Engineer: The target is a thioesterase domain-containing protein from Sphingomonadales.

Target sequence: MADVSQPAQRREHPDYPGWIDAAFGEAEHYNRAVIGTLLIRRDSPQVARLRMIPEERHKNQYGVVHGGAILGLIDIAGFAGATELTDGAFPGGVTIELTNHFVGSADPEQPLDATVEVIRETGKMVFVRGTVEQDGAILGSWSSILRKVSAR

Starting minibinder sequence: GLSPKQEALLEFLEELSDEEFDAVVANYDIFAEAMKDDDEDDEVIAAILYKKYLLDTKGMSPEDAKKVMKKLIESGDVTKEGKKEIAKQ

Backbone model:
């Protein structure tokens, strides 16, 4: 998150005490229009947690959260987590590589989390890693490699 | 001994998962092009490739591969040796 050109949007979410609104962008853009509610908090100095609230549109034909929605959550978690864990120093980036190992189905009636940890930041790369979780259960193990954009 | 930056690289190589190693190795051309104008990224990519070579091609134990990587990082040779190995493949 930049200073002047990125308004301070790190305030507590009005409807979810303890969480910061992480749904960046315009109402019709992917994060808000497709994922919807997105929340972030820091679980420890090294781990952030991005939460979505699944809705009917996120279900697959079997009634569980669609794998594509999980990948969407993970992709956002890489960027939002890198920003959170670097206290805004991460300038943004694009995903070069993203992998998730799907090991359990996600219940659309419960919040769905992606944890994120920054493993290493290099000149242009950020390596991030985490889990997909619900109510203490691990539903996926993911990693991603981001390429940083140039700072303005 | 190793500088703090060199220690961090060695620790990073020990923390990478098999999936992360495989992603960079299998997609070397994409990563190399994306990162080509940064000496640190060049070194990181080369180190990943060379450690994978030691483990898979030379059949080294993780402990022995770490010892080799430590020496190469300390001497500044890891980028050169990694690129030599890339050229063979």
């Amino acid at each position: 998150m930049a200073d002047v050109s990125q308004p301070a949007q790190r305030r507590e979410h009005p409807d979810y005490p303890g969480w910061i609104d992480a749904a960046f962008g315009e109402a019709e853009h992917y994060n808000r229009a497709v994922i919807g509610t997105l929340l972030i908090r820091r679980d420890s100095p090294q781990v952030a947690r991005l939460r979505m609230i699944p809705e009917e549109r996120h279900k697959n034909q079997y009634g569980v959260v669609h794998g594509g929605a999980i990948l969407g959550l993970i992709d956002i978690a890489g960027f939002a987590g890198a920003t959170e864990l670097t206290d805004g120093a991460f300038p943004g980036g694009v995903t070069i590589e993203l992998t998730n190992h799907f090991v359990g189905s996600a219940d659309p009636e419960q919040p769905l989390d992606a944890t994120v940890e920054v493993i290493r930041e290099t000149g242009k790369m950020v390596f991030v890693r985490g889990t997909v979780e619900q109510d203490g259960a691990i539903l996926g193990s993911w990693s991603s490699i981001l390429r940083k954009v140039s700072a303005r | 001994g190793l500088s703090p930056k060199q220690e961090a690289l060695l620790e990073f190589l020990e923390e990478l998962s098999d999936e992360e190693f495989d992603a960079v190795v299998a997609n070397y051309d994409i990563f190399a092009e994306a990162m080509k104008d940064d000496d640190e990224d060049d070194e990181v990519i080369a180190a990943i490739l060379y450690k994978k070579y030691l483990l898979d091609t030379k059949g080294m134990s993780p402990e022995d591969a770490k010892k080799v990587m430590k020496k190469l990082i300390e001497s500044g040779d890891v980028t050169k040796e990694g690129k030599k190995e890339i050229a063979k493949q």

Analyst: All structures and outcomes here are computed predictions, with no binding measured.

Engineer: The first round puts glutamine in place of the binder's Glu20. Is my colleague right to expect poorer binding?

Analyst: No, it is predicted to bind more strongly, and it becomes the parent. Glu20 forms a salt bridge with the target's Arg129. Glutamine instead hydrogen-bonds to the backbone of target Val128 and Ser144 and rests against Ser143 and Ile145. Its amide can both donate and accept hydrogen bonds, which probably suits these strands. New contacts also appear at binder Ser17, Glu19 and Lys36.

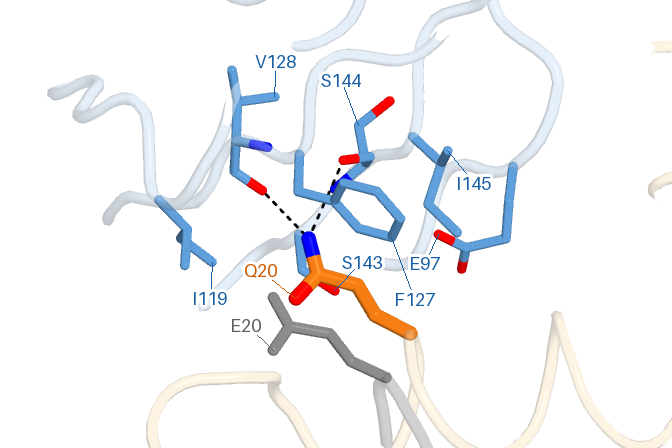
Glutamine (orange) in place of binder Glu20 (gray), with target residues in blue, including Val128, Ser143, Ser144 and Ile145. Each close-up shows one of several predicted models, with close polar atoms joined by dashes; the discussion ignores those that don't recur across predictions.

Engineer: Does glutamate in place of the binder's Ala34 leave binding intact?

Analyst: Yes, and predicted binding improves, so the mutation is kept. Ala34, on the second helix, only grazes the target's Lys124 and Arg147. Glutamate has the reach and negative charge to form a salt bridge with Arg147, the likely source of the gain.

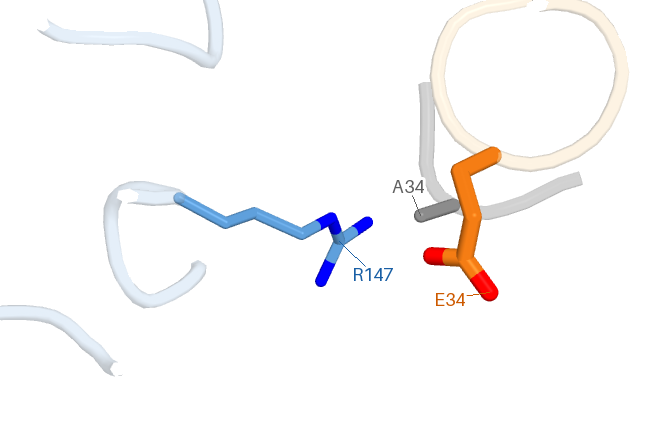
Glutamate in place of binder Ala34, with target Arg147.

Engineer: How does binding shift, if at all, with proline in place of the binder's Asp18 and isoleucine in place of its Val24?

Analyst: Predicted binding hardly shifts, and the parent stays. Both positions are on the second helix. Neither residue at 18 keeps contact with the target. The larger isoleucine settles against target Phe127 and Ile145, which valine only brushes, yet the pair brings no net benefit.

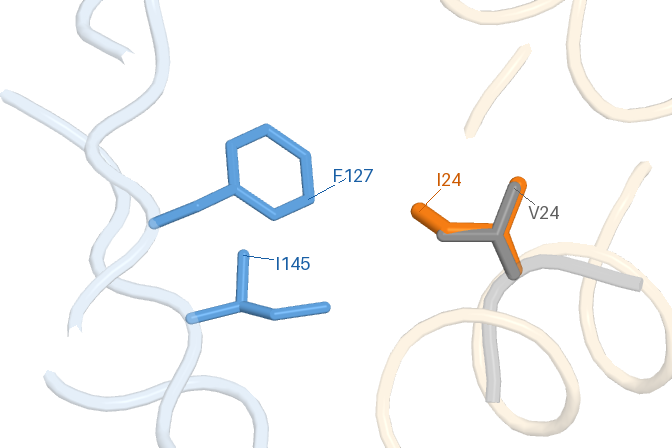
Isoleucine in place of binder Val24, with target Phe127 and Ile145.

Engineer: Next, the binder has serine in place of Glu19 and isoleucine in place of Val24. Does it bind more poorly than the parent, as my colleague thinks?

Analyst: No, modelled binding is stronger, and both mutations carry forward. Glu19 lies against target Thr99 and hydrogen-bonds to His101. Serine keeps the Thr99 contact and bonds to target Glu97 and Ser143 instead, while isoleucine again meets Phe127 and Ile145. Removing a negative charge near Glu97 may help, but serine is not tested alone, so the credit belongs to the pair.

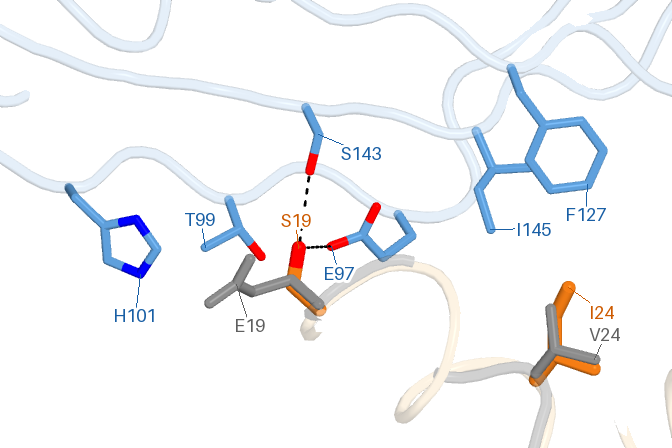
Serine in place of binder Glu19 and isoleucine in place of Val24, with target Glu97, Thr99, His101, Phe127, Ser143 and Ile145.

Engineer: Is binding preserved with aspartate in place of the binder's Ser19?

Analyst: No, it is predicted to weaken, so serine stays. Aspartate behaves like the earlier glutamate, touching target Thr99 and bonding to His101, and it loses the bonds to Glu97 and Ser143. This suggests that a neutral hydroxyl suits the spot beside Glu97 better than either acid.

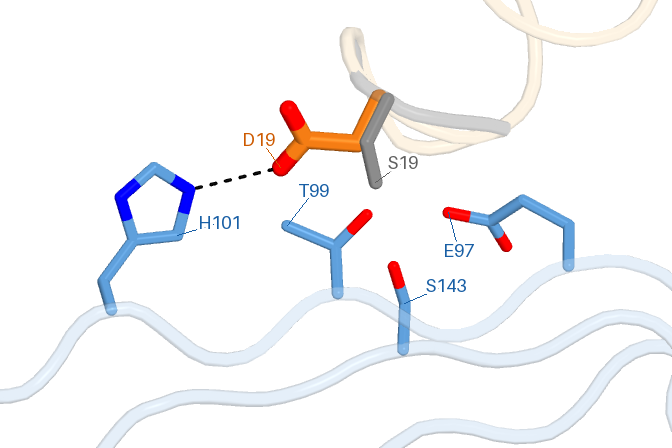
Aspartate in place of binder Ser19, with target Glu97, Thr99, His101 and Ser143.

Engineer: Does binding move either way with isoleucine in place of the binder's Phe12?

Analyst: It stays about level in the prediction, and the parent keeps phenylalanine. From the first helix, the ring lies against target Ile119, Arg120 and Phe127. Isoleucine reaches only Arg120, but binder Glu15 gains a salt bridge to target Arg129, which may offset the lost packing.

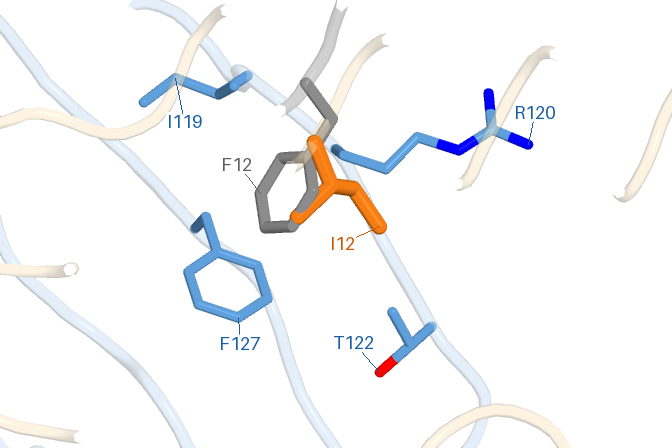
Isoleucine in place of binder Phe12, with target Ile119, Arg120, Thr122 and Phe127.

Engineer: My colleague expects poorer binding with aspartate in place of the binder's Glu34. Is that so?

Analyst: Yes, predicted binding is far poorer, and the mutation is dropped. Glu34 has a salt bridge with target Arg147 and a backbone hydrogen bond to Lys124, whereas aspartate merely rests against Lys124. The binder shifts, and its Ser17 and Ser19 lose their bonds to target Ser143. Aspartate carries the same charge but is one carbon shorter, so it probably cannot place that charge where this arrangement needs it.

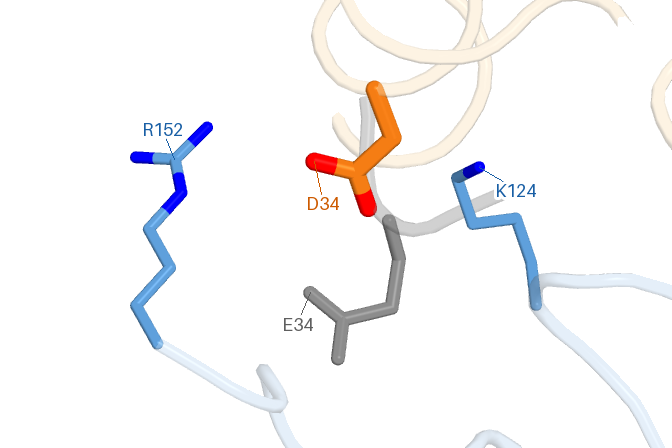
Aspartate in place of binder Glu34, with the parent overlaid on the new pose and target Lys124 and Arg152 drawn.

Engineer: Does leucine in place of the binder's Ala8 leave binding intact?

Analyst: Yes, computed binding is essentially untouched, and the parent stays. Either residue at this first-helix position only skims target Arg120, so the extra hydrophobic bulk apparently finds little to cover.

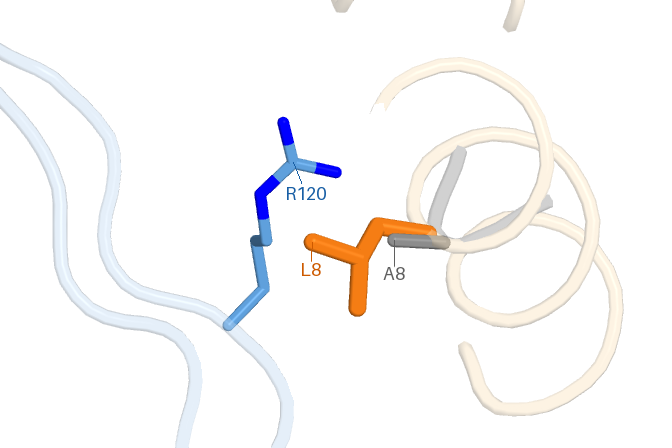
Leucine in place of binder Ala8, with target Arg120.

Engineer: How does binding respond, if at all, to leucine in place of the binder's Glu40?

Analyst: It is predicted to fall sharply, so glutamate remains. On the third helix, Glu40 forms a salt bridge with target Arg120, lies against Thr122 and hydrogen-bonds to the backbone of Gly123. Leucine retains only the Thr122 contact. Binder Val44 gains packing against Arg120 and Thr122, but that seems a poor substitute for the polar bonds.

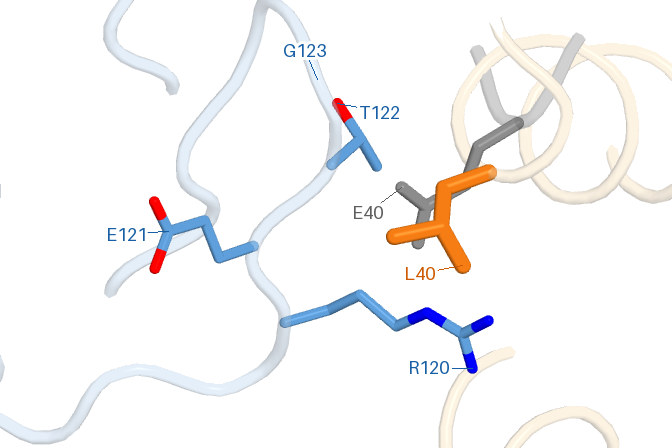
Leucine in place of binder Glu40, with target Arg120, Glu121, Thr122 and Gly123.

Engineer: This round gives the binder aspartate in place of Glu15 and arginine in place of Gln20. Is it the weaker binder my colleague expects?

Analyst: Yes, it is predicted to be far weaker, and neither mutation is kept. In the parent, Glu15 lightly touches target Ile119 and Arg129, while Gln20 bonds to the strand backbone. The variant cannot be placed reliably on the target, so its contacts offer no explanation. A long, positive arginine may fit badly in glutamine's site, but the two effects cannot be separated.

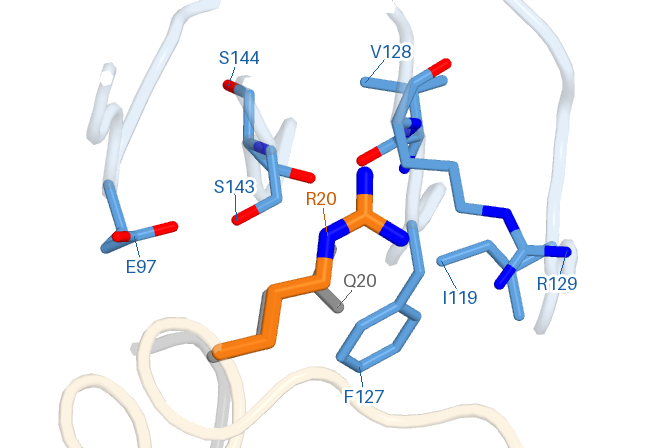
Arginine in place of binder Gln20, overlaid on the parent's pose, with target residues including Val128, Arg129, Ser143 and Ser144.

Engineer: Does binding hold with aspartate in place of the binder's Gln20 and alanine in place of its Glu34?

Analyst: No, modelled binding is badly impaired, and the parent stands. Aspartate bonds to target Ser143 and touches Ile145 but misses the backbone of Val128 and Ser144. Alanine gives up the salt bridge to target Arg147, and binder Ser19 also loses its hydrogen bonds. Both mutations plausibly contribute, in unknown shares.

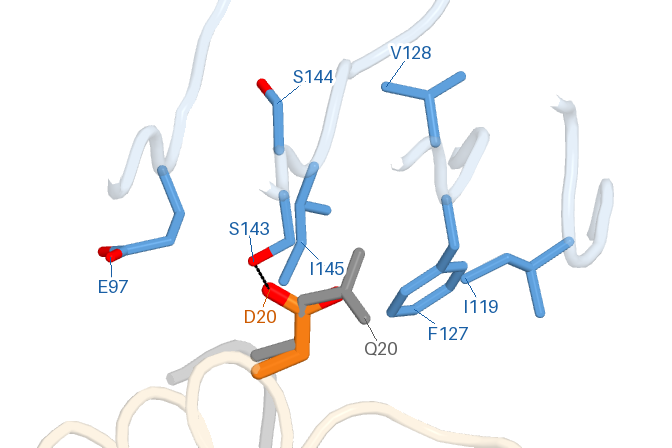
Aspartate in place of binder Gln20, with target residues including Val128, Ser143, Ser144 and Ile145.

Engineer: Which way, if any, does binding go with methionine in place of the binder's Leu9 and glutamate in place of its Asp41?

Analyst: Downward in the prediction, so both are set aside. Position 9, on the first helix, scarcely reaches target Arg120 either way. Asp41, on the third, hydrogen-bonds to the target's loop at Thr122 and the backbone of Gly123 and Lys124. Glutamate keeps those bonds and loses only the packing against Gly123. That small difference does not clearly explain the result.

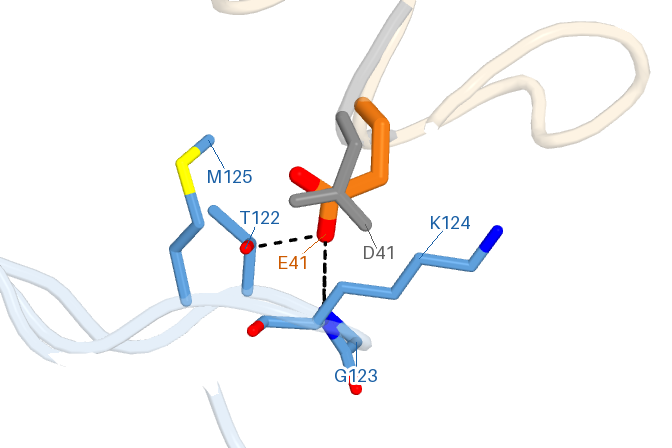
Glutamate in place of binder Asp41, with target Thr122, Gly123, Lys124 and Met125.

Engineer: Is my colleague right that tyrosine in place of the binder's Phe12 weakens binding?

Analyst: Yes, predicted binding is much weaker, and phenylalanine stays. The parent's ring sits against target Ile119, Arg120 and Phe127, but the variant has no dependable bound arrangement to inspect. Since the smaller isoleucine is tolerated, I infer that tyrosine's added hydroxyl is too bulky or too polar here.

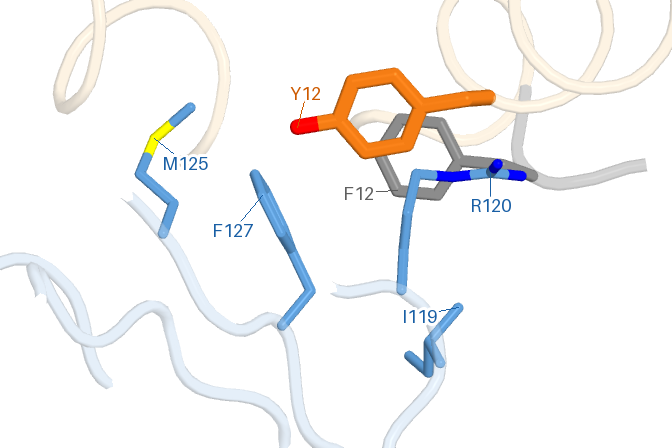
Tyrosine in place of binder Phe12, with target Ile119, Arg120, Met125 and Phe127.

Engineer: Do methionine in place of the binder's Phe12 and lysine in place of its Glu40 leave binding intact?

Analyst: No, computed binding drops steeply, and the parent is unchanged. The binder sits differently, and neither new residue holds on to the target, so the ring's packing and the acid's bonds are gone. Lysine could be repelled by target Arg120, and leucine has already shown the cost of losing Glu40, but methionine may contribute too.

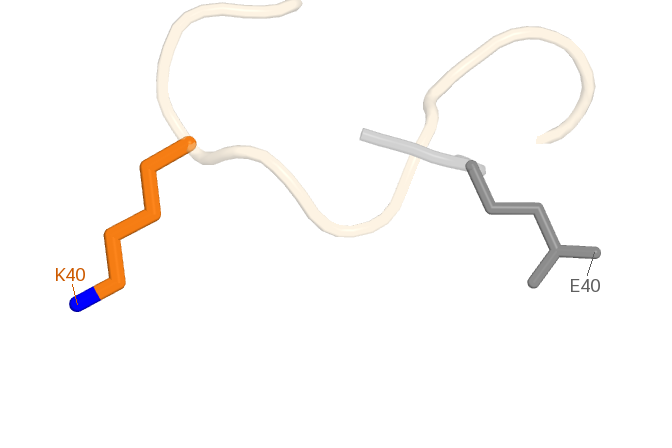
Lysine in place of binder Glu40, with the parent overlaid on the new pose and no target residue near enough to draw.

Engineer: How does binding shift, if at all, when the binder has glutamine in place of Glu15, isoleucine in place of Leu16 and glutamine in place of Lys83?

Analyst: It is predicted to shift upward, and all three are kept. Where Glu15 makes only glancing contact, Gln15 lies against target Ile119 and makes a backbone hydrogen bond to Arg129. Ile16, in the adjoining loop, touches target Phe127 less than leucine does, and position 83, on the fifth helix, has no lasting contact either way. Binder Gln20, Phe31 and Met35 gain packing, while Ser19 loses its bond to target Glu97 and Glu34 its bond to target Lys124. No single mutation can be credited.

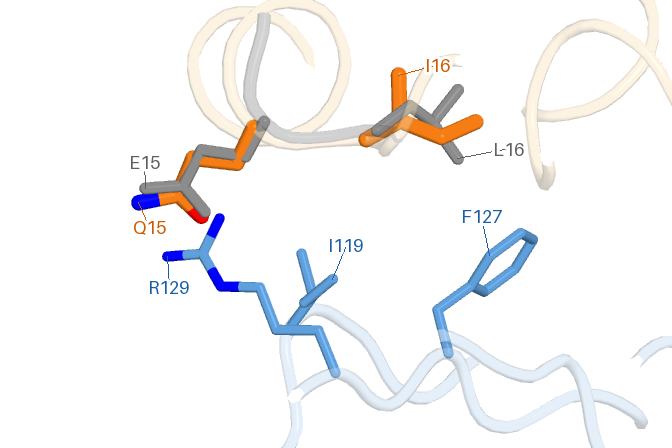
Glutamine in place of binder Glu15 and isoleucine in place of Leu16, with target Ile119, Phe127 and Arg129.

Engineer: Which design is best overall?

Analyst: That one, which is predicted to bind far better than the start. It carries Gln15, Ile16, Ser19, Gln20, Ile24, Glu34 and Gln83.

Final sequence: GLSPKQEALLEFLEQISDSQFDAIVANYDIFAEEMKDDDEDDEVIAAILYKKYLLDTKGMSPEDAKKVMKKLIESGDVTKEGQKEIAKQ

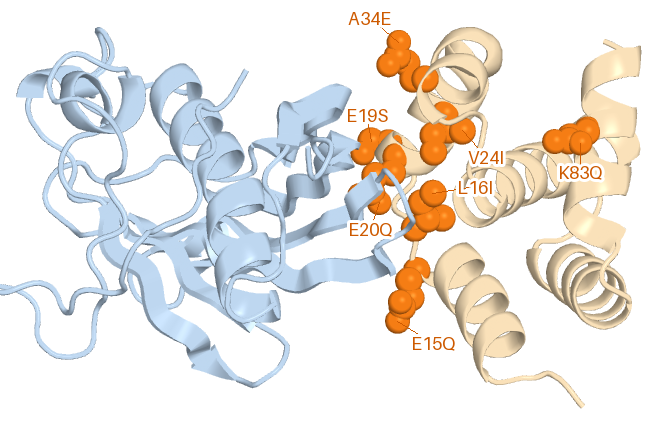
The final complex, with the target pale blue, the binder pale orange and side chains that differ from the start as orange spheres.

Engineer: What does this target want from a binder?

Analyst: The predictions favor hydrophobic cover for its strands, along with well-placed polar groups. Binder Phe12, Ile24, Phe31, Met35, Val44 and Ile45 cover the patch formed by target Ile96, Ile119, Met125, Phe127 and Ile145, though only the first two positions are varied. On the binder's second helix, the favored polar residues are glutamine at 20 to bond with the strand backbone, serine at 19, and glutamate at 34 to reach target Arg147. On its third, Glu40 pairs with target Arg120, and binder Asp41 holds the neighboring target loop.

The predictions argue against giving the binder an acid at 19, a shorter acid at 34, tyrosine at 12 or a residue without the negative charge at 40. Arginine or aspartate at 20 and glutamate at 41 are also suspect, although each appears only alongside another mutation.